Side-chain changes in a nanobody against a flavin reductase-like protein

The target was a flavin reductase like domain-containing protein from leotiomyceta, with this sequence: MHHQISPAILYWGTPVVLITSENEDGTSNIAPMSSAWWLGDRSMIGLGSSAQTTKNIIRTQQCVLNLPSEDMTAHVNSLARTTGANPVNAWKESAGYRFVKDKFAHAKLTPQPSDLVSPSRIQECPVHMEAELTEATGLMKDSPSEKGTIFAMELKILRVHVEDELRLGGYANRIDSEKWQPLIMCFSEFYGMGKTKLVPSRLSEIDEEAYRSRPPKAPATQIATDNEEKYVLISEKHGGSRELV

The starting binder was a nanobody (VHH) of 124 residues: QVQLVETGGGLVQPGGSLRLSCTASGFTFKHKWSNWVRQAPGKGLEWLSLIRSLLGHTSYADSVKGRFTISRDNAKNTLYLQMNSLQPDDTAVYFCARQNLVRIDPTDPEFDHWGQGTQVTVSS

The predicted pose of the binder on its target:
Amino acid sequence: MHHQISPAILYWGTPVVLITSENEDGTSNIAPMSSAWWLGDRSMIGLGSSAQTTKNIIRTQQCVLNLPSEDMTAHVNSLARTTGANPVNAWKESAGYRFVKDKFAHAKLTPQPSDLVSPSRIQECPVHMEAELTEATGLMKDSPSEKGTIFAMELKILRVHVEDELRLGGYANRIDSEKWQPLIMCFSEFYGMGKTKLVPSRLSEIDEEAYRSRPPKAPATQIATDNEEKYVLISEKHGGSRELV
Amino acid sequence: QVQLVETGGGLVQPGGSLRLSCTASGFTFKHKWSNWVRQAPGKGLEWLSLIRSLLGHTSYADSVKGRFTISRDNAKNTLYLQMNSLQPDDTAVYFCARQNLVRIDPTDPEFDHWGQGTQVTVSS
């Protein structure tokens, strides 16, 4: 039997991400979050509009997504209720947040230079994704008092760094899912993935490299019956003729 | 205050070349995507080219691909459009425009800042 409920949070099990972003003084902020997912070479992340991370990403259009392993709970917990913003806003102050200038030293984490973006990578995290903001959409448009208080941000993943032991033997660009042990957030508590793979997935029968190919464009005759101006604008906003985006 | 100022327009004969410049101020130029857009007489806006902030990847409208080249000099906060093999239908006012990646409302503009434009006339 199901019960109807109205939970204050809806985190059903998502990977923890430590986002690094560049502050105005050139130093790197670190903020933990778990409102993230990936499709293709993109990530979508959800952030509050007042967060220092959000301000940094909108200003610089850059960040790094650092994925902690399940053994990094102490590092991640040390960042709980910390903010890179000074002064601390009223809501965060009432929730027990405090300003920390050097998030790396505070969390006992080691900054590592990025290749393409300004924010540092987090050396202890087994996976780093250097990213560029491509769109930030304000959410809650159906609620006037909450409109734009949360952003959905599309990030293009520019470079992936992974600890060598996570790679699948015999492949340069594949991850051994039996070795990757992500830290998971579920309803404000931390979990690992537990035991090994439960069963083979029918999706794993698809050669992973097939996902690297771009989808074919829609047939020109079908699109050509529409307003040419409309299709030109859509295509060209995201890179003209749909080049490598 | 954010400003974009185009220069380099003028009269050129068919088959000729022209280089437009756009000088940016009031923001960190290298962090933002920059665009060239034109408006021919009596026509709507036509997007021409984009250069991204990080890797400098470029994109072009099919109508100008191979003839126009977008580039930038981050030290001078300047965007360029090199236009070659110009034809009479390239006659337009040319604008540089900063990409707006932040959209709270569906009606928020695709470009949040524009220059005043520079006239390019291709005529024999």

Residues are numbered sequentially along each chain, without an antibody numbering scheme. All the structures and outcomes described here were computed, so they are plausible predictions that no experiment has checked.

The site centred on a target strand running from Glu132 to Gly138. Around it lay the target's Ile58 to Gln62, the hydrophobic side chains of Leu116, Phe151 and Leu158, and the positive charges of Lys147 and Lys156. The nanobody reached this surface with all three binding loops: CDR1 met Ile58, Thr60, Gln61 and the start of the strand, CDR2 sat near Leu116, Glu132 and Leu158, and CDR3 paired its backbone with Ala136 and Gly138. Each candidate carried one mutation and was compared with the working design, meaning the best sequence up to that point.

The first candidate carried I104S in CDR3, where the binder's Ile104 rested against the target's Lys147 and Phe151. It scored below the starting design, and no reliable bound arrangement emerged for it. Isoleucine can cover both an aromatic ring and the hydrocarbon stem of a lysine, which a small, polar serine probably could not do. Ile104 was kept.

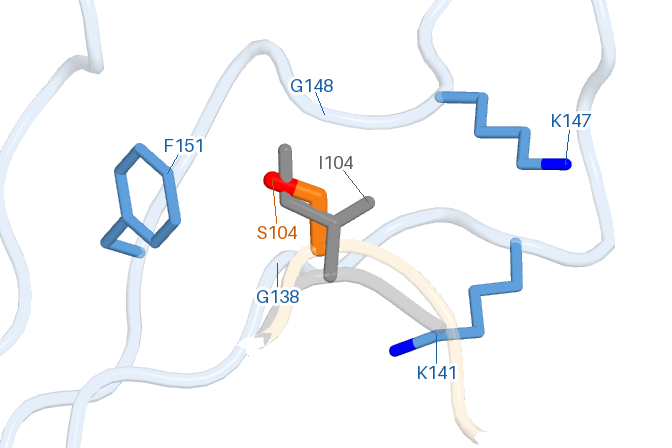
The I104S mutation, with the old side chain in gray, the new one in orange, and target residues including Lys147 and Phe151 in blue. Throughout, dashed lines are the polar contacts of just the one model drawn; the discussion ignores those that don't recur across predictions.

Next door, R103K replaced an arginine whose backbone formed hydrogen bonds with the backbone of the target's Ala136 and Gly138. This candidate was predicted to bind more tightly and became the working design. The binder shifted its position but kept those bonds, and Lys103 now lay against the target's Glu135. Both side chains are positive, so the gain may have come from shape, with the slimmer lysine fitting more easily beside the strand.

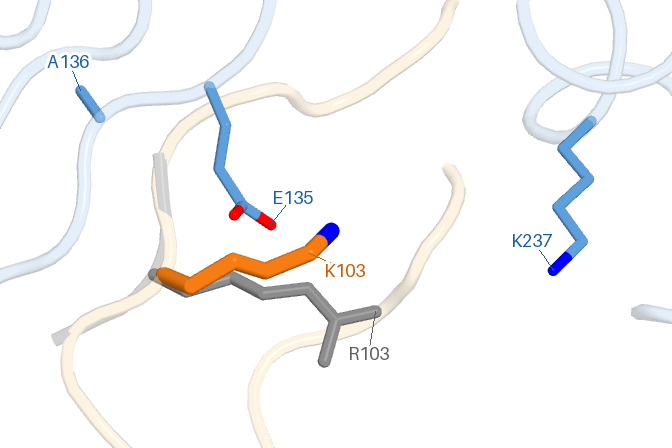
R103K beside the target's Glu135, Ala136 and Lys237.

Further along CDR3, D105P changed an aspartate that formed a salt bridge with the target's Lys147. The modelled interaction became much weaker, and the binder could not be placed with confidence. Proline has no charge to offer a lysine, and its ring also restricts the backbone. Either effect could have unsettled the loop, and this candidate did not separate them. Asp105 stayed.

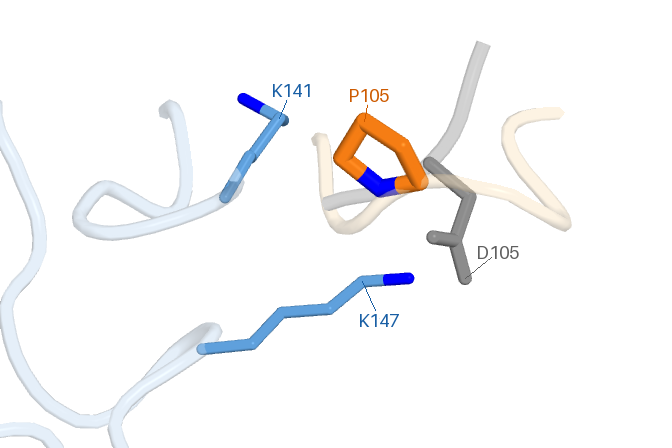
D105P laid onto the earlier design's pose, with the target's Lys141 and Lys147.

In CDR1, the binder's Trp33 hydrogen-bonded to the target's Glu132 and pressed against both Glu132 and Thr134. The mutation W33K was predicted to be severely damaging and was dropped. It gave no dependable pose to inspect. Although lysine might seem a natural partner for glutamate, a flexible chain was probably a poor substitute for a broad, rigid ring that supplied packing and a hydrogen bond together.

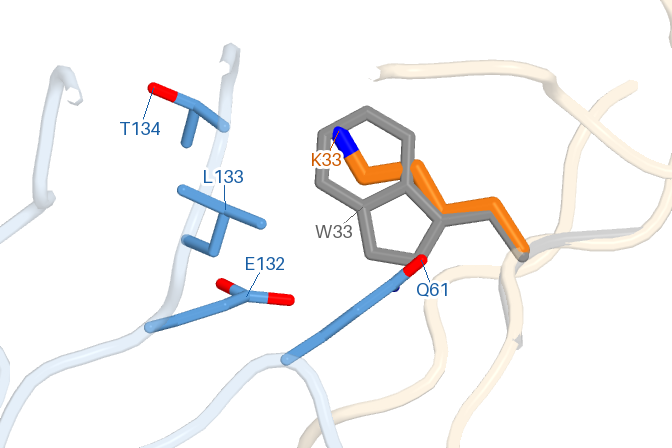
W33K superimposed on the earlier design's pose, near the target's Gln61, Glu132 and Thr134.

L50N altered a leucine at the start of CDR2 that had no consistent contact with the target. The resulting candidate was expected to be a weaker binder, so Leu50 remained. Asn50 made no steady contact either, but the binder moved and its Lys103 lost the packing against the target's Glu135. The leucine may have supported the binding loops from within the nanobody, which would let it matter without touching the target.

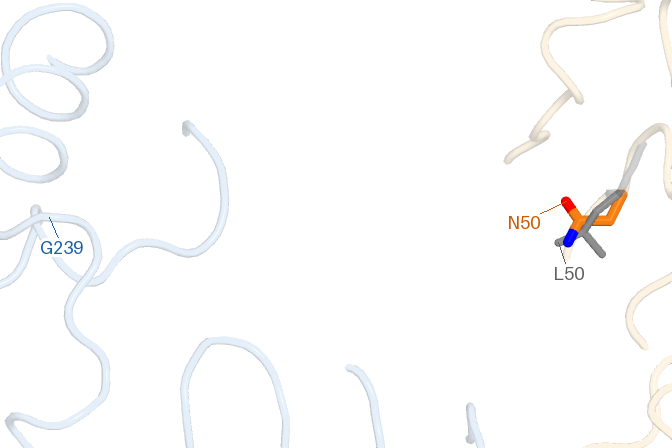
L50N, shown with the target's Gly239.

With W33L, a leucine took the place of the binder tryptophan that lay over the target's Glu132 and Thr134. This candidate scored far below the working design and was set aside. Its placement on the target was uncertain. Leucine is hydrophobic, but it is smaller than tryptophan, is not flat and has no side-chain hydrogen-bond donor, so hydrophobicity alone seemed insufficient here.

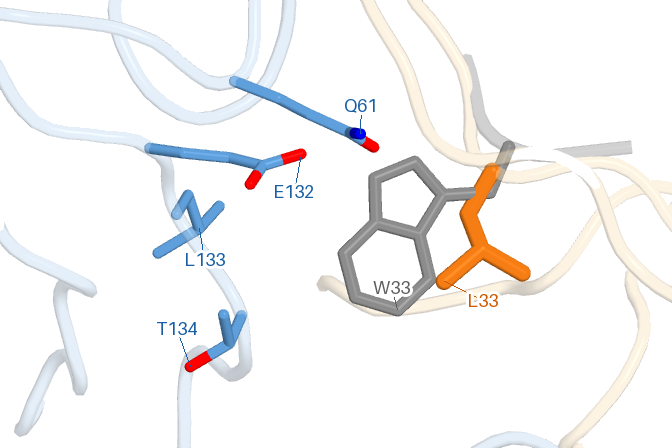
W33L laid onto the earlier design's pose, with the target's Gln61 and Glu132 to Thr134.

The neighbouring binder residue, Lys32, donated hydrogen bonds to the backbone of the target's Ile58 and Arg59 in the working design. With K32F, the nanobody was predicted to bind far more weakly, and no convincing complex formed in the model. Those target residues lie at the end of a helix, where exposed carbonyl oxygens tend to suit a positive donor. A phenyl ring offers neither the charge nor the hydrogen bonds, which probably accounted for the loss. Lys32 was retained.

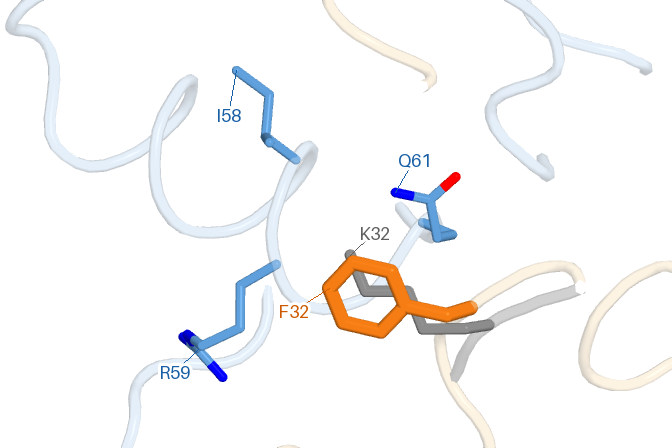
K32F next to the target's Ile58, Arg59 and Gln61.

L54V shortened a CDR2 leucine that sat against the target's Gln62, Glu132 and Leu158. The modelled interaction grew stronger, and the mutation joined R103K in the working design. In an adjusted pose, Val54 kept those partners and also reached the target's Leu116, while the binder's Ser53 gained a hydrogen bond to Glu132. The more compact side chain apparently let the loop settle closer, so that a smaller residue touched more of the site.

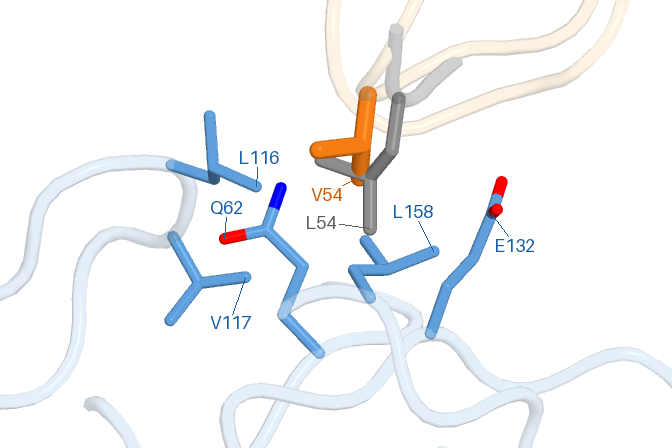
L54V with the old binder laid onto the new pose, among the target's Gln62, Leu116, Val117, Glu132 and Leu158.

T107Y put a large aromatic residue in place of a CDR3 threonine that made no lasting contact with the target. It was predicted to be damaging and was not carried forward. The pose changed, yet Tyr107 found no steady partner. The contacts did not explain this result.

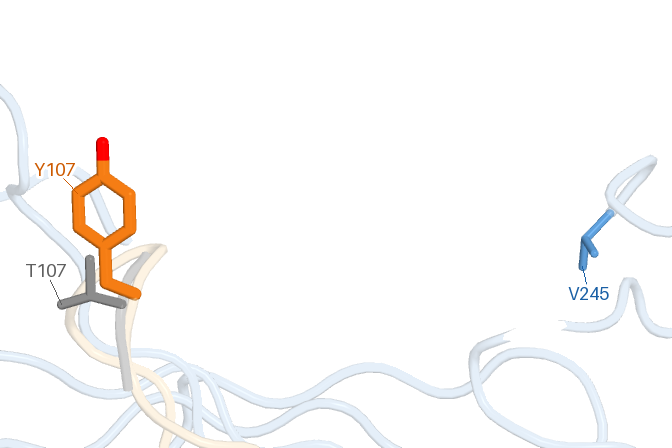
T107Y, shown with the target's Val245.

Back in CDR2, L55F enlarged a leucine that leaned on the target's Leu116. The candidate scored below the working design, which therefore kept Leu55. Phe55 touched the target's Leu158 as well as Leu116, and the binder shifted. Accommodating the rigid ring may have cost more than the added contact returned, so broader contact was not in itself a sign of a better fit.

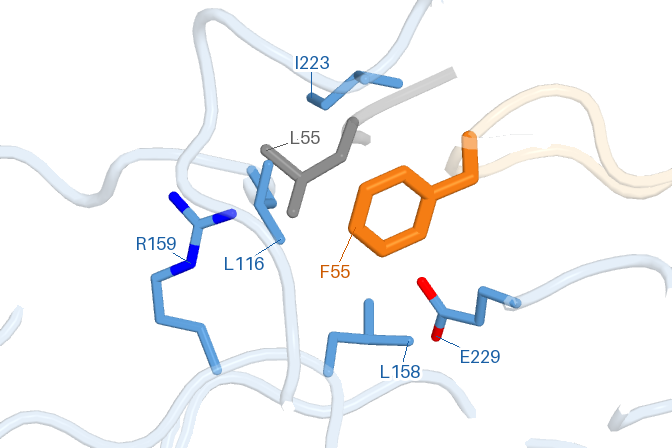
L55F among target residues including Leu116, Leu158 and Arg159.

H31Y changed a CDR1 histidine that lay against the target's Thr60 and made a backbone hydrogen bond to Gln61. The mutation was predicted to be tolerated, leaving binding about the same. Tyr31 preserved both interactions and added a hydrogen bond to the target's Glu22, and in the shifted pose the binder's Leu45 paired its backbone with the target's Val245. These additions brought no clear benefit, perhaps because exposed hydrogen bonds largely replace bonds to water. The working design kept His31.

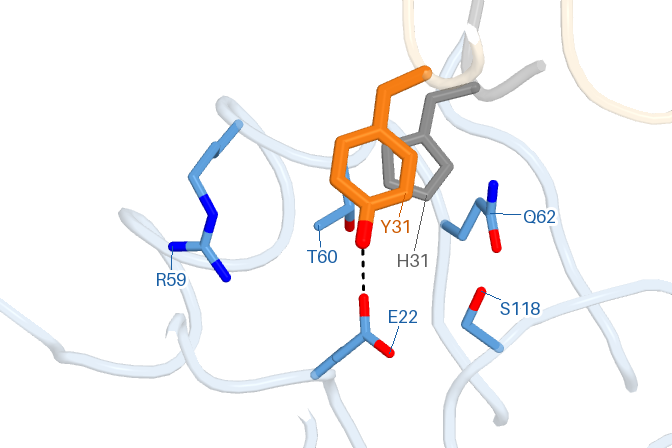
H31Y with target residues including Glu22, Arg59 and Thr60.

W33R exchanged the binder's tryptophan, with its hydrogen bond to the target's Glu132 and its packing across the strand, for arginine. This candidate was expected to be a much weaker binder and was discarded. Arg33 only grazed the target's Gln61 and Glu132 to Thr134, the pose moved, and the binder's His31 lost its backbone hydrogen bond to Gln61. Together with the lysine and leucine results, this suggested that the position depended on the size and shape of the indole ring, possibly along with its hydrogen bond.

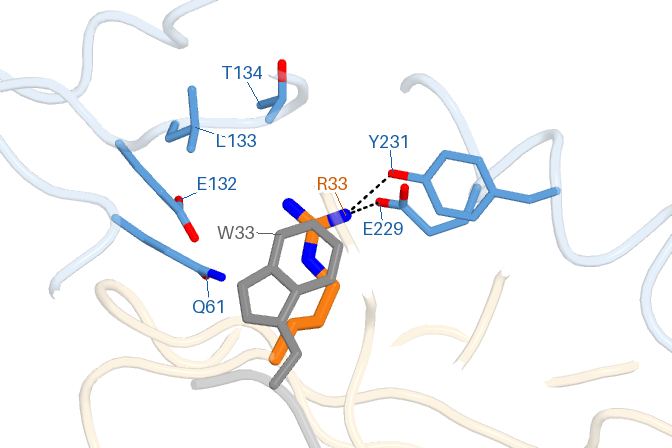
W33R near target residues including Gln61, Glu132, Leu133 and Thr134.

R52Y replaced a CDR2 arginine that had formed a salt bridge with the target's Glu132 at the start, but only brushed Glu132 and Lys156 in the working design. The modelled interaction weakened sharply, and the variant had no trustworthy pose. Such light contacts did not account for so large a loss. Arginine may still have contributed an attraction to Glu132, or tyrosine may have fitted badly in its place. Arg52 stayed.

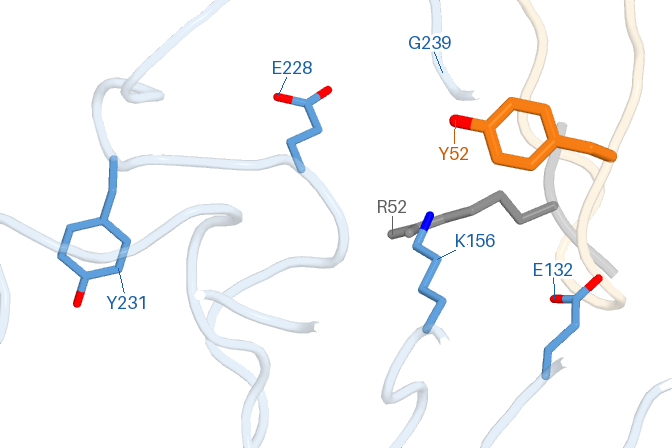
R52Y with target residues including Glu132, Lys156 and Tyr231.

H57E introduced a negative charge at a CDR2 position where histidine made only glancing contact with the target's Glu228. It was predicted to be advantageous and entered the working design. The binder repositioned, and Glu57 formed a salt bridge with the target's Lys156. Like charges also came together, with Glu57 near the target's Glu132 and the binder's Arg52 near the target's Arg42. The new salt bridge presumably outweighed those repulsions.

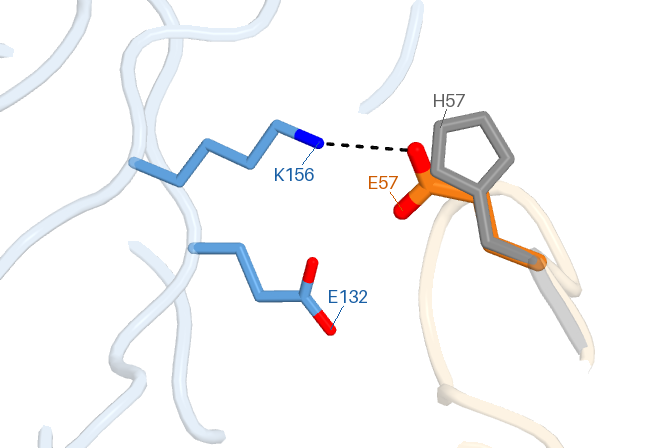
H57E with the old binder laid onto the new pose, beside the target's Glu132 and Lys156.

The best design of the series combined R103K, L54V and H57E: QVQLVETGGGLVQPGGSLRLSCTASGFTFKHKWSNWVRQAPGKGLEWLSLIRSVLGETSYADSVKGRFTISRDNAKNTLYLQMNSLQPDDTAVYFCARQNLVKIDPTDPEFDHWGQGTQVTVSS

It was predicted to bind far more tightly than the starting nanobody, although confidence in its modelled interface was only moderate.

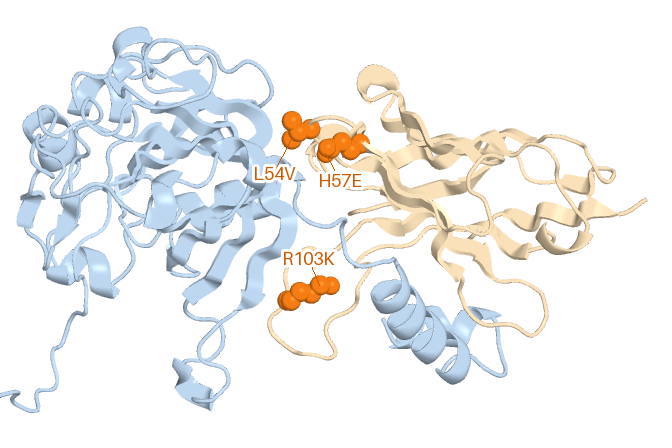
The whole final complex, with the target in pale blue, the binder in pale orange and the side chains that differ from the start as orange spheres.

Overall, the predictions favored a binder that gathered around the target's Glu132 and followed the adjoining strand. In CDR1, they favored tryptophan at position 33 to cover Glu132 and Thr134, and lysine at 32 to bond with the backbone of the target's Ile58 and Arg59. Position 31 accepted either histidine or tyrosine. In CDR2, they favored Arg52 and Ser53 facing Glu132, a glutamate at 57 for the target's Lys156, and modest aliphatic side chains, valine at 54 and leucine at 55, on the target's Leu116 and Leu158.

In CDR3, the preferred arrangement paired the backbone of binder residues 101 and 103 with the target strand, with lysine ahead of arginine at 103. It also placed a hydrophobic Ile104 against the target's Lys147 and Phe151, and an acidic Asp105 beside Lys147. The predictions argued most strongly against charged or aliphatic replacements for Trp33, aromatic rings at 32 or 52, and proline at 105. They also disfavored small polar residues at 50 or 104, and bulky rings at 55 or 107.